Engineer: Which surface of the phosphohistidine phosphatase SixA, from a candidate division Zixibacteria bacterium, does this 74-residue minibinder cover?

The target is: MRFYIVRHAQAKSKEEDPERPLTEIGRQEIKQTGSLAAEREMKNVTKIFHSGKARAKETAELLAEHTNPDIKPEEAQGLQPKDDPKHWVDRLKNGEFAGDVAVVGHLPHVARLATHLLCKNADEDFFDPHGASIFCLEQDEDKKWLLKWMITPETT

The starting binder is: SEEEAEAERLRAQLAEGIQRLKDLEQQGGGVRIKSEDRFQKMLQRYSLEQLRQMADLVQQVLPQAAAEVARRRQ

The two are predicted to dock like this:
């Protein structure tokens, strides 16, 4: 099973737009990383979840368009910036999903989630990914999560 | 003690690995990591088992970060 952790792409500031939709740069970032991820088997993703915030929802929609356009992304609990990563750690541990899954969220949560899966006893968020970065985690036969690959956007 | 010596060796290994990750980040396309000050404070507080697990994590991340830097430089 593969689990994809995605930080939402670049969004407008609250001063520009209180809803904080993606910037044009942010849209190009996720189109780029999504297309690269599709070449690395992310076409097999079966579900894409997001936090419900505009920037995460838009990122998830573009991600689906470039990986598996038959998927309609869904809002899920436990993906807010300050949510406890244990919520999603427990969902994955319980074997809830039959196929590959992606979540689109926010710092610090996405970094803490990746760290908790890859390093069970660490409390610190080790990673500080750019927006639109995609981490592919894969579970081995011993139920251990391993970092399969990462993709970062090529910003100009 | 042996445990203290292993912990010191792991902290040195981690400091080296973190420096490699920072060097890759500066080349563009590597993964960003938390500030060195926060990382050093973390290492001082970690148990031996936490140090072993963090060292394993860094060894997993390094080749993936290097591969992403290489991809971007094409």
């Amino acid at each position: 099973m593969r689990f994809y952790i995605v930080r939402h792409a670049q969004a407008k500031s609250k001063e520009e737009d209180p809803e904080r939709p993606l910037t044009e740069i942010g849209r190009q970032e996720i189109k780029q990383t999504g297309s690269l991820a599709a070449e690395r088997e992310m076409k097999n993703v079966t579900k894409i979840f997001h936090s419900g915030k505009a920037r995460a929802k838009e990122t998830a929609e573009l991600l689906a368009e470039h990986t598996n356009p038959d998927i309609k992304p869904e809002e899920a609990q436990g993906l807010q910036p300050k949510d406890d990563p244990k919520h999603w750690v427990d969902r994955l541990k319980n074997g809830e999903f039959a196929g590959d899954v992606a979540v689109v969220g926010h710092l610090p949560h996405v970094a803490r989630l990746a760290t908790h899966l890859l390093c069970k006893n660490a409390d610190e968020d080790f990673f500080d990914p750019h927006g639109a970065s995609i981490f592919c985690l894969e579970q081995d036969e011993d139920k251990k999560w391993l970092l399969k690959w990462m993709i970062t956007p090529e910003t100009t | 003690s042996e445990e203290e010596a292993e912990a010191e060796r792991l902290r040195a290994q981690l400091a080296e690995g973190i420096q490699r990750l920072k060097d890759l980040e500066q080349q563009g396309g590597g993964v960003r990591i938390k500030s060195e000050d926060r990382f050093q404070k973390m290492l001082q507080r970690y148990s031996l088992e936490q140090l072993r697990q963090m060292a394993d994590l860094v060894q997993q991340v390094l080749p993936q970060a290097a591969a992403e830097v290489a991809r971007r430089r094409q």

Analyst: It covers a loop with both acidic and aromatic side chains, neighboring strands and the target's C-terminal tail. All structures and binding effects here are inferred by computation, not observed. Residues numbered above 100 belong to the target, as do R7, L36 and R40; the others are the binder's.

The binder's short strand pairs with D128, its third helix runs along L146 to E154, and several hydrophobic side chains surround F126. Each candidate is compared with the parent, the best design so far.

Engineer: What happens with V31->Y/Q60->W?

Analyst: Predicted binding is weaker. In the binder's strand, V31 rests against F127 and M150; tyrosine hydrogen-bonds to the M150 backbone but leaves F127. In the third helix, tryptophan touches L147 but gives up glutamine's hydrogen bond to that backbone. The larger rings may fit less well.

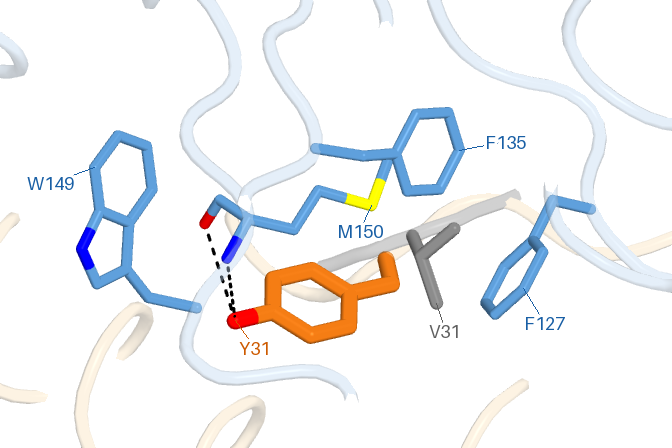
V31->Y near F127 and M150, with the old side chain gray, the new one orange and target residues blue. Each close-up shows one of several predicted models, with close polar atoms joined by dashes; the text counts only contacts that most of the models share.

Engineer: And R32->M/E68->K?

Analyst: This is expected to be a weaker binder. Methionine preserves the strand pairing with D128 and removes a like charge near the target's R7, but loses arginine's additional hydrogen bond to D128. In the third helix, lysine still bonds to T152, though without glutamate's grip on its backbone or contact with I151.

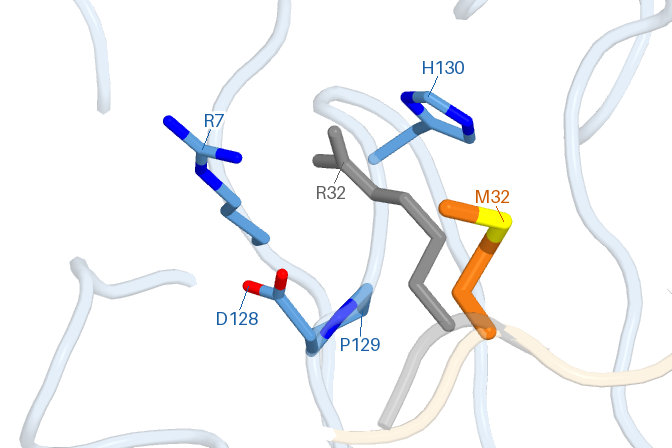
R32->M beside R7, D128 and H130.

Engineer: What about Q64->T/R72->Q?

Analyst: Predicted binding is stronger, so this becomes the parent. Both sit in the third helix. The shorter threonine stays against L147 and W149, despite losing a hydrogen bond to K148. Glutamine trades arginine's bond to the P153 backbone for bonds to T152. Either change could supply the gain.

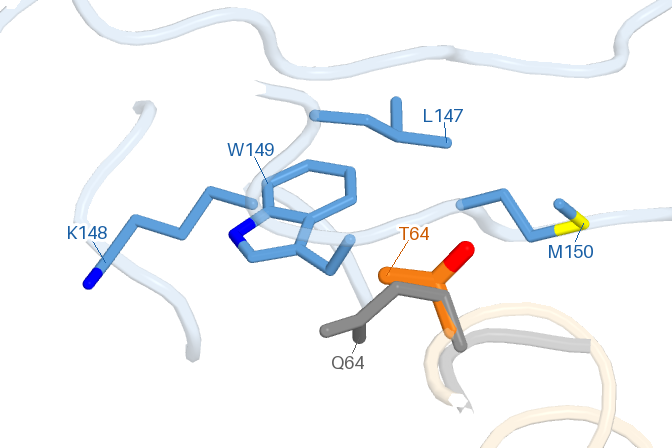
Q64->T beside L147, K148 and W149.

Engineer: How does G30->D/R38->L fare?

Analyst: It is less likely to bind, by the model. Aspartate, in the loop before the strand, adds a hydrogen bond to H130. In the second helix, however, leucine cannot replace arginine's salt bridge to D125 and only brushes E124. Removing positive charge beside this acidic loop plausibly costs more than the new bond returns.

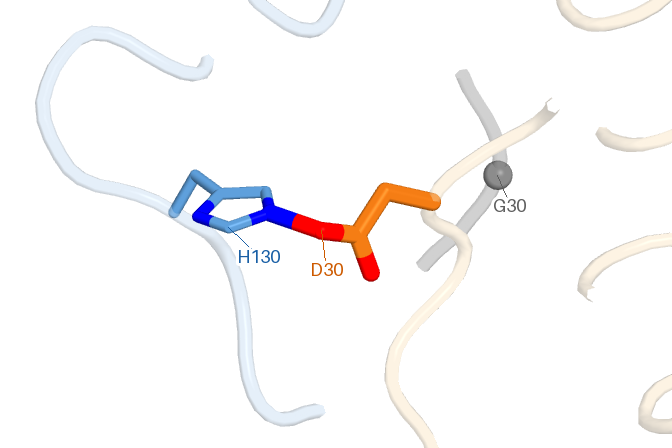
G30->D beside H130.

Engineer: And I33->P/R71->Q?

Analyst: Predicted binding is much weaker. Proline retains F126 but loses F127, and its missing backbone NH generally suits strands poorly. Near the end of the third helix, R71 lies against the target's L36 and forms a salt bridge with E154. Glutamine loses both, although it removes a like charge near R40.

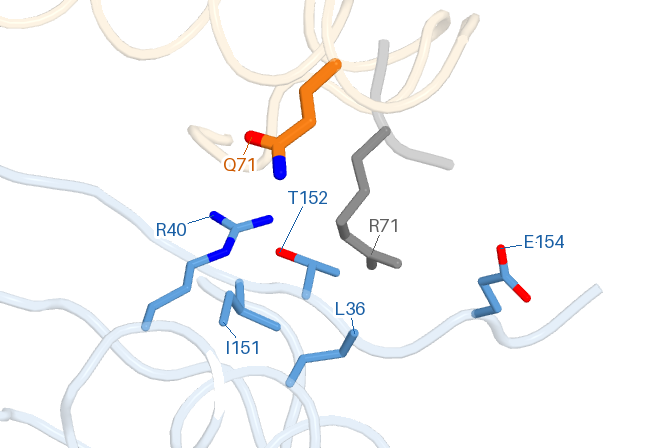
R71->Q among L36, R40 and E154.

Engineer: What does V61->F/Q72->K do?

Analyst: It is expected to be a stronger binder, and both changes carry forward. In the middle of the third helix, valine touches F127 and L147; phenylalanine also reaches F126 and F135, apparently filling that hydrophobic patch better. Lysine extends hydrogen bonding from T152 to P153 and T156. Their separate contributions remain unknown.

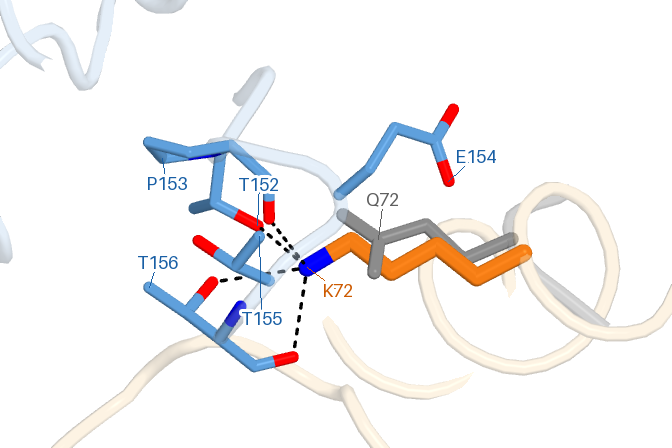
Q72->K along the target's tail, T152 to T156.

Engineer: How about R32->K/R71->Q?

Analyst: The model makes this less likely to bind. K32 keeps the backbone pairing with D128 but loses arginine's packing there. Q71 hydrogen-bonds to R40, yet surrenders L36, the T152 backbone and the E154 salt bridge. Easing the repulsion from R40 may not repay those losses.

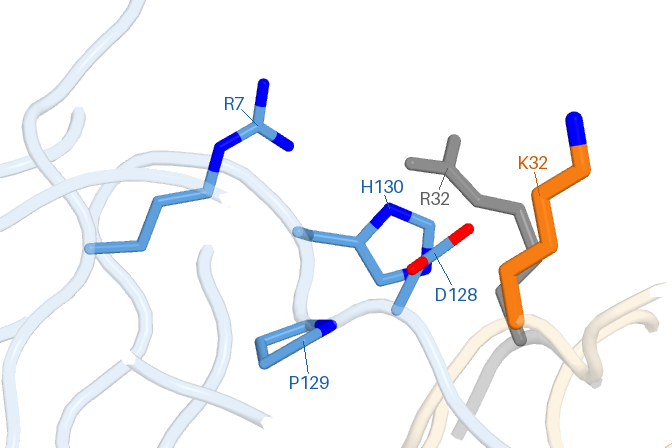
R32->K near D128 and H130.

Engineer: And F61->H/R71->D?

Analyst: It is far less likely to bind, by the model, and has no reliable placement on the target. The new contacts are therefore unknown. Chemically, histidine brings polarity to a hydrophobic site, while aspartate replaces E154's positive partner with a short, negative one.

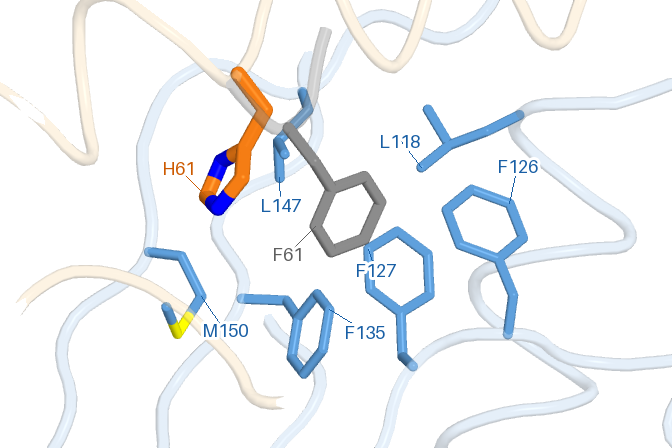
F61->H with F126, F127, F135 and L147.

Engineer: What comes of Q50->T/A65->E?

Analyst: Predicted binding is much weaker, and the binder's position is uncertain. In the parent, Q50, early in the third helix, hydrogen-bonds to the N121 backbone, while A65 grazes M150. Threonine may be too short for that bond, or glutamate too large and charged beside methionine.

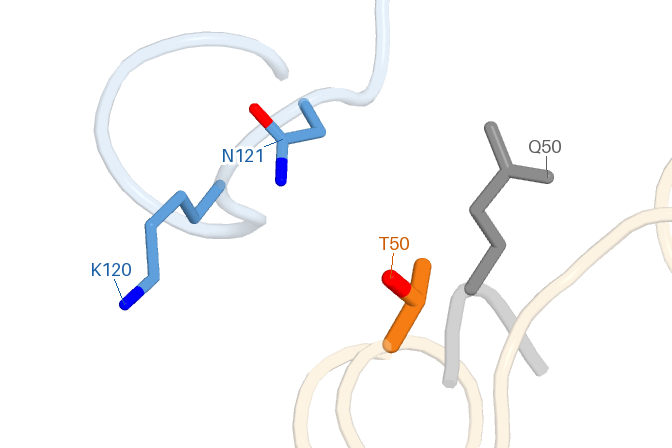
Q50->T near K120 and N121.

Engineer: And G30->T/E68->W?

Analyst: This is expected to be a far weaker binder, with no dependable model of the complex. The parent's E68 forms a salt bridge with R40 and hydrogen-bonds to T152; tryptophan is bulky and cannot supply that charge. Threonine may also restrict the loop where glycine makes only glancing contact.

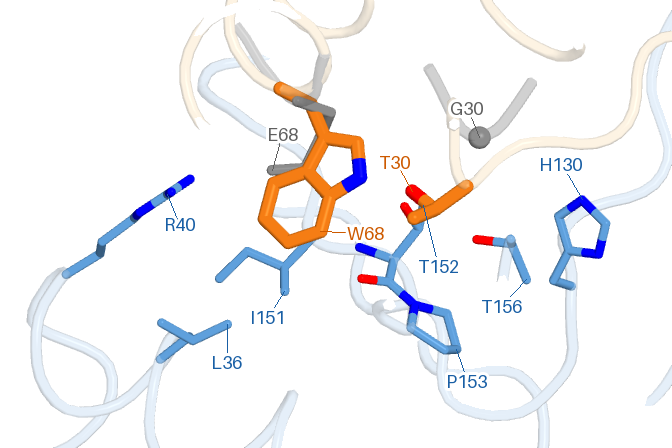
E68->W/G30->T laid onto the parent's pose, near R40, H130 and T152.

Engineer: What about V58->I/R71->E?

Analyst: Predicted binding is much weaker. In the third helix, isoleucine meets F126 just as valine does. E71 forms a salt bridge with R40, but arginine's contacts with L36, T152 and E154 disappear, as does E68's bridge to R40. The new charge pair may merely displace an existing one.

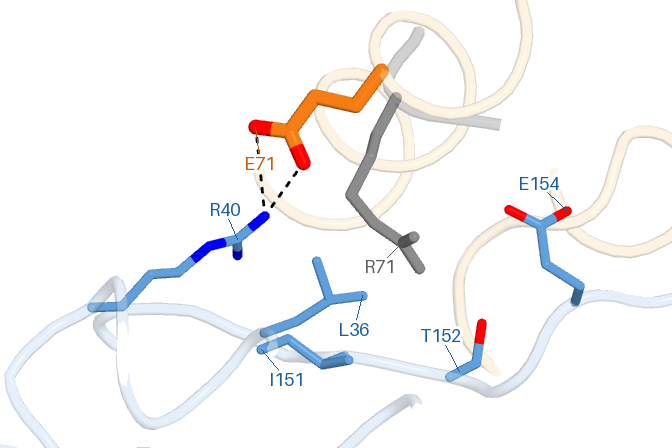
R71->E between R40 and E154.

Engineer: And K34->R/R71->Q?

Analyst: By the model, it is much less likely to bind. Just past the strand, R34 preserves lysine's salt bridge to D125 and backbone pairing with F126, but loses F127. Q71 again exchanges arginine's contacts for a bond to R40. The recurring losses implicate position 71, though it never changes alone.

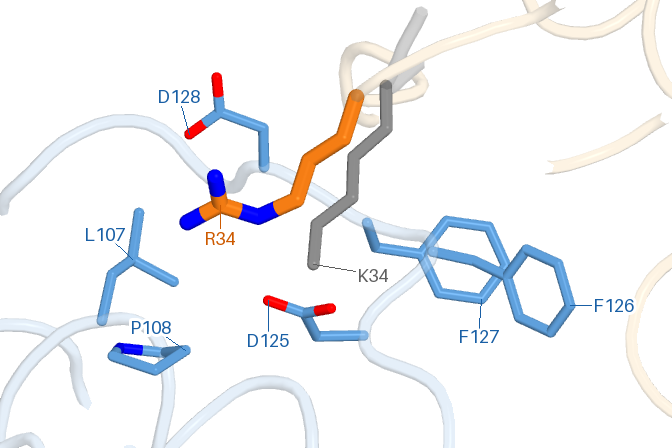
K34->R alongside D125, F126, F127 and D128.

Engineer: How does F61->Y/K72->L turn out?

Analyst: It is expected to be a much weaker binder. Tyrosine keeps most of phenylalanine's neighbors but exchanges F135 for M150; its hydroxyl may sit poorly among them. Leucine still touches E154, but its side chain cannot make lysine's hydrogen bonds to the tail.

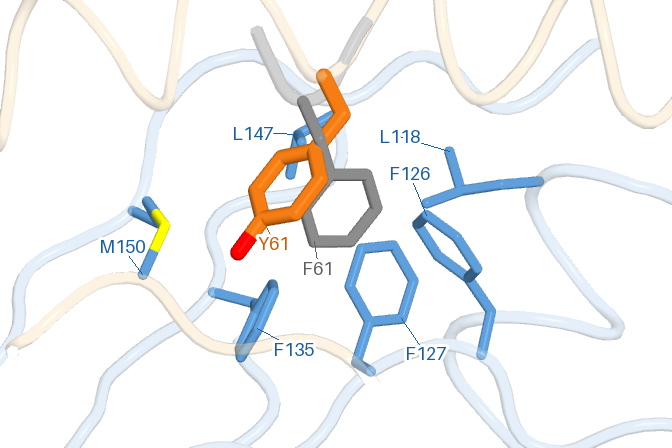
F61->Y among F127, F135, L147 and M150.

Engineer: And G29->A/F39->I?

Analyst: Predicted binding is stronger, making this the new parent. In the loop, A29 forms a backbone hydrogen bond to T152, which glycine only skims in the previous parent, and neighboring G30 pairs with H130. In the second helix, isoleucine maintains phenylalanine's contact with F126. Alanine may steady the loop, but its effect is not isolated.

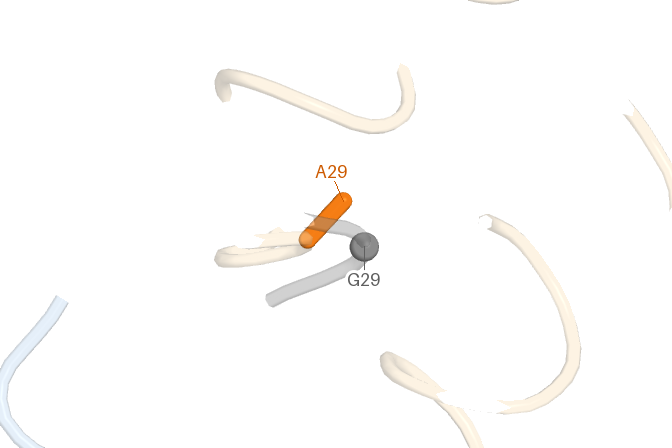
G29->A, with no target residue near enough to be drawn.

Engineer: What happens with Q60->F/K72->S?

Analyst: It is far less likely to bind, by the model. Phenylalanine lies across L147, K148 and W149 but loses glutamine's bond to the L147 backbone. Serine, perhaps too short, has no lasting contact with the target. The binder shifts, and the backbone bonds from A29 and G30 disappear.

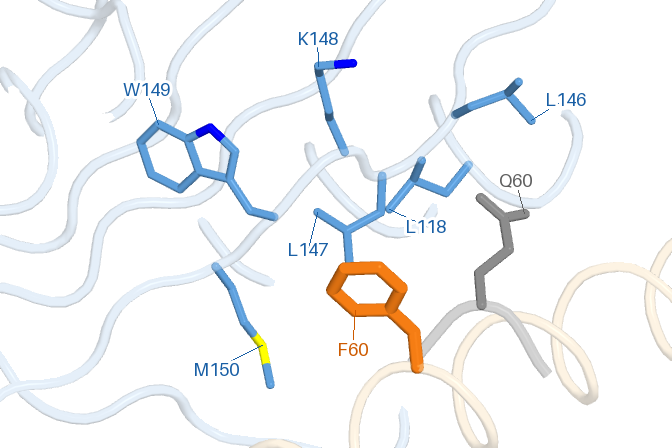
Q60->F near L146, L147, K148 and W149.

Engineer: And Y46->L/F61->L?

Analyst: Predicted binding is about the same, so the parent stays. In the loop after the second helix, L46 touches E124 without tyrosine's hydrogen bond. L61 keeps F126, F127 and L147 while losing F135 and M150. This suggests that an aromatic ring is not essential at 61.

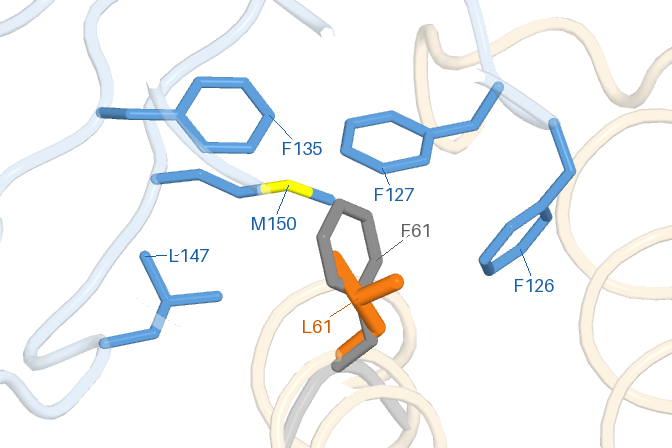
F61->L with F126, F127, F135 and L147.

Engineer: What about F61->V/E68->R?

Analyst: This is expected to be a far weaker binder, and the model cannot place it with confidence. Valine offers less hydrophobic surface, but earlier parents accommodate it. That casts suspicion on arginine, which replaces glutamate's attraction to R40 with likely repulsion, although both changes may contribute.

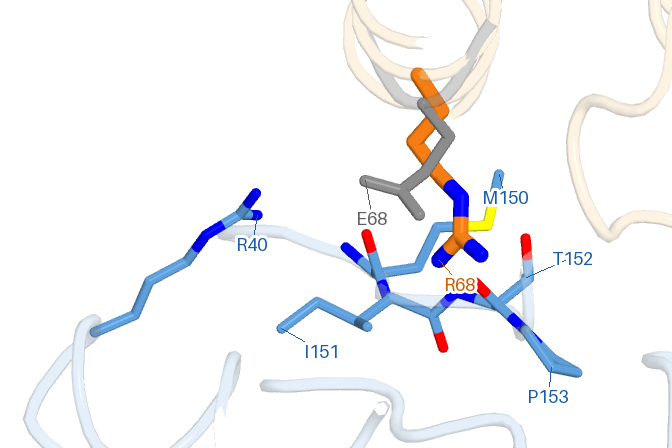
E68->R laid onto the parent's pose, near R40, I151 and T152.

Engineer: And L57->F/T64->S?

Analyst: Predicted binding is essentially unchanged, and neither change is kept. In the third helix, phenylalanine adds F127 to leucine's contacts with L118, C119 and F126. Serine only grazes L147 and W149, where threonine sits more closely. A gain and a loss may cancel, or both may be minor.

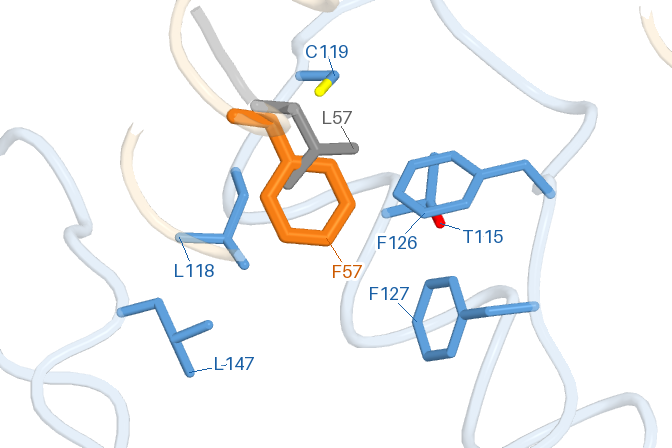
L57->F among L118, C119, F126 and F127.

Engineer: Which design is best overall?

Analyst: The one carrying G29->A/F39->I/V61->F/Q64->T/R72->K relative to the start. Its predicted binding is much stronger, and its interface is modelled with confidence.

Its sequence is: SEEEAEAERLRAQLAEGIQRLKDLEQQGAGVRIKSEDRIQKMLQRYSLEQLRQMADLVQQFLPTAAAEVARKRQ

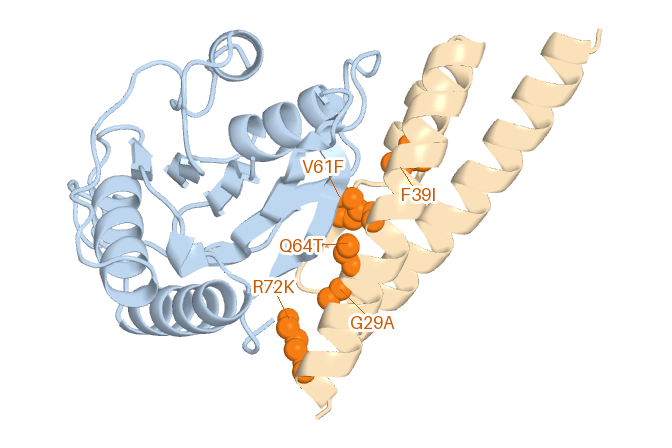
The final complex, with the target pale blue, the binder pale orange and side chains that differ from the start as orange spheres.

Engineer: So what does this target want from a binder?

Analyst: The predictions favor a hydrophobic center bordered by backbone hydrogen bonds and matched charges, though paired changes leave individual effects uncertain. Binder residues V31, I39, M54, L57, V58 and F61 cover the patch around F126 and F127. Position 61 suits phenylalanine or leucine, while T64 rests against L147 and W149.

The backbone from A29 to K34 bonds to T152, H130, D128 and F126. Positive side chains at 34, 38 and 45 meet the acidic loop, and glutamines at 50 and 60 reach the target's backbone. Toward the tail, the favored arrangement is glutamate at 68 facing R40, arginine at 71 reaching E154, and a long hydrogen-bond donor such as lysine at 72.

The predictions argue against proline in the strand, large rings at 31 or 60, polar rings at 61, a charge at 65, replacing E68 or R71, and a short or nonpolar side chain at 72.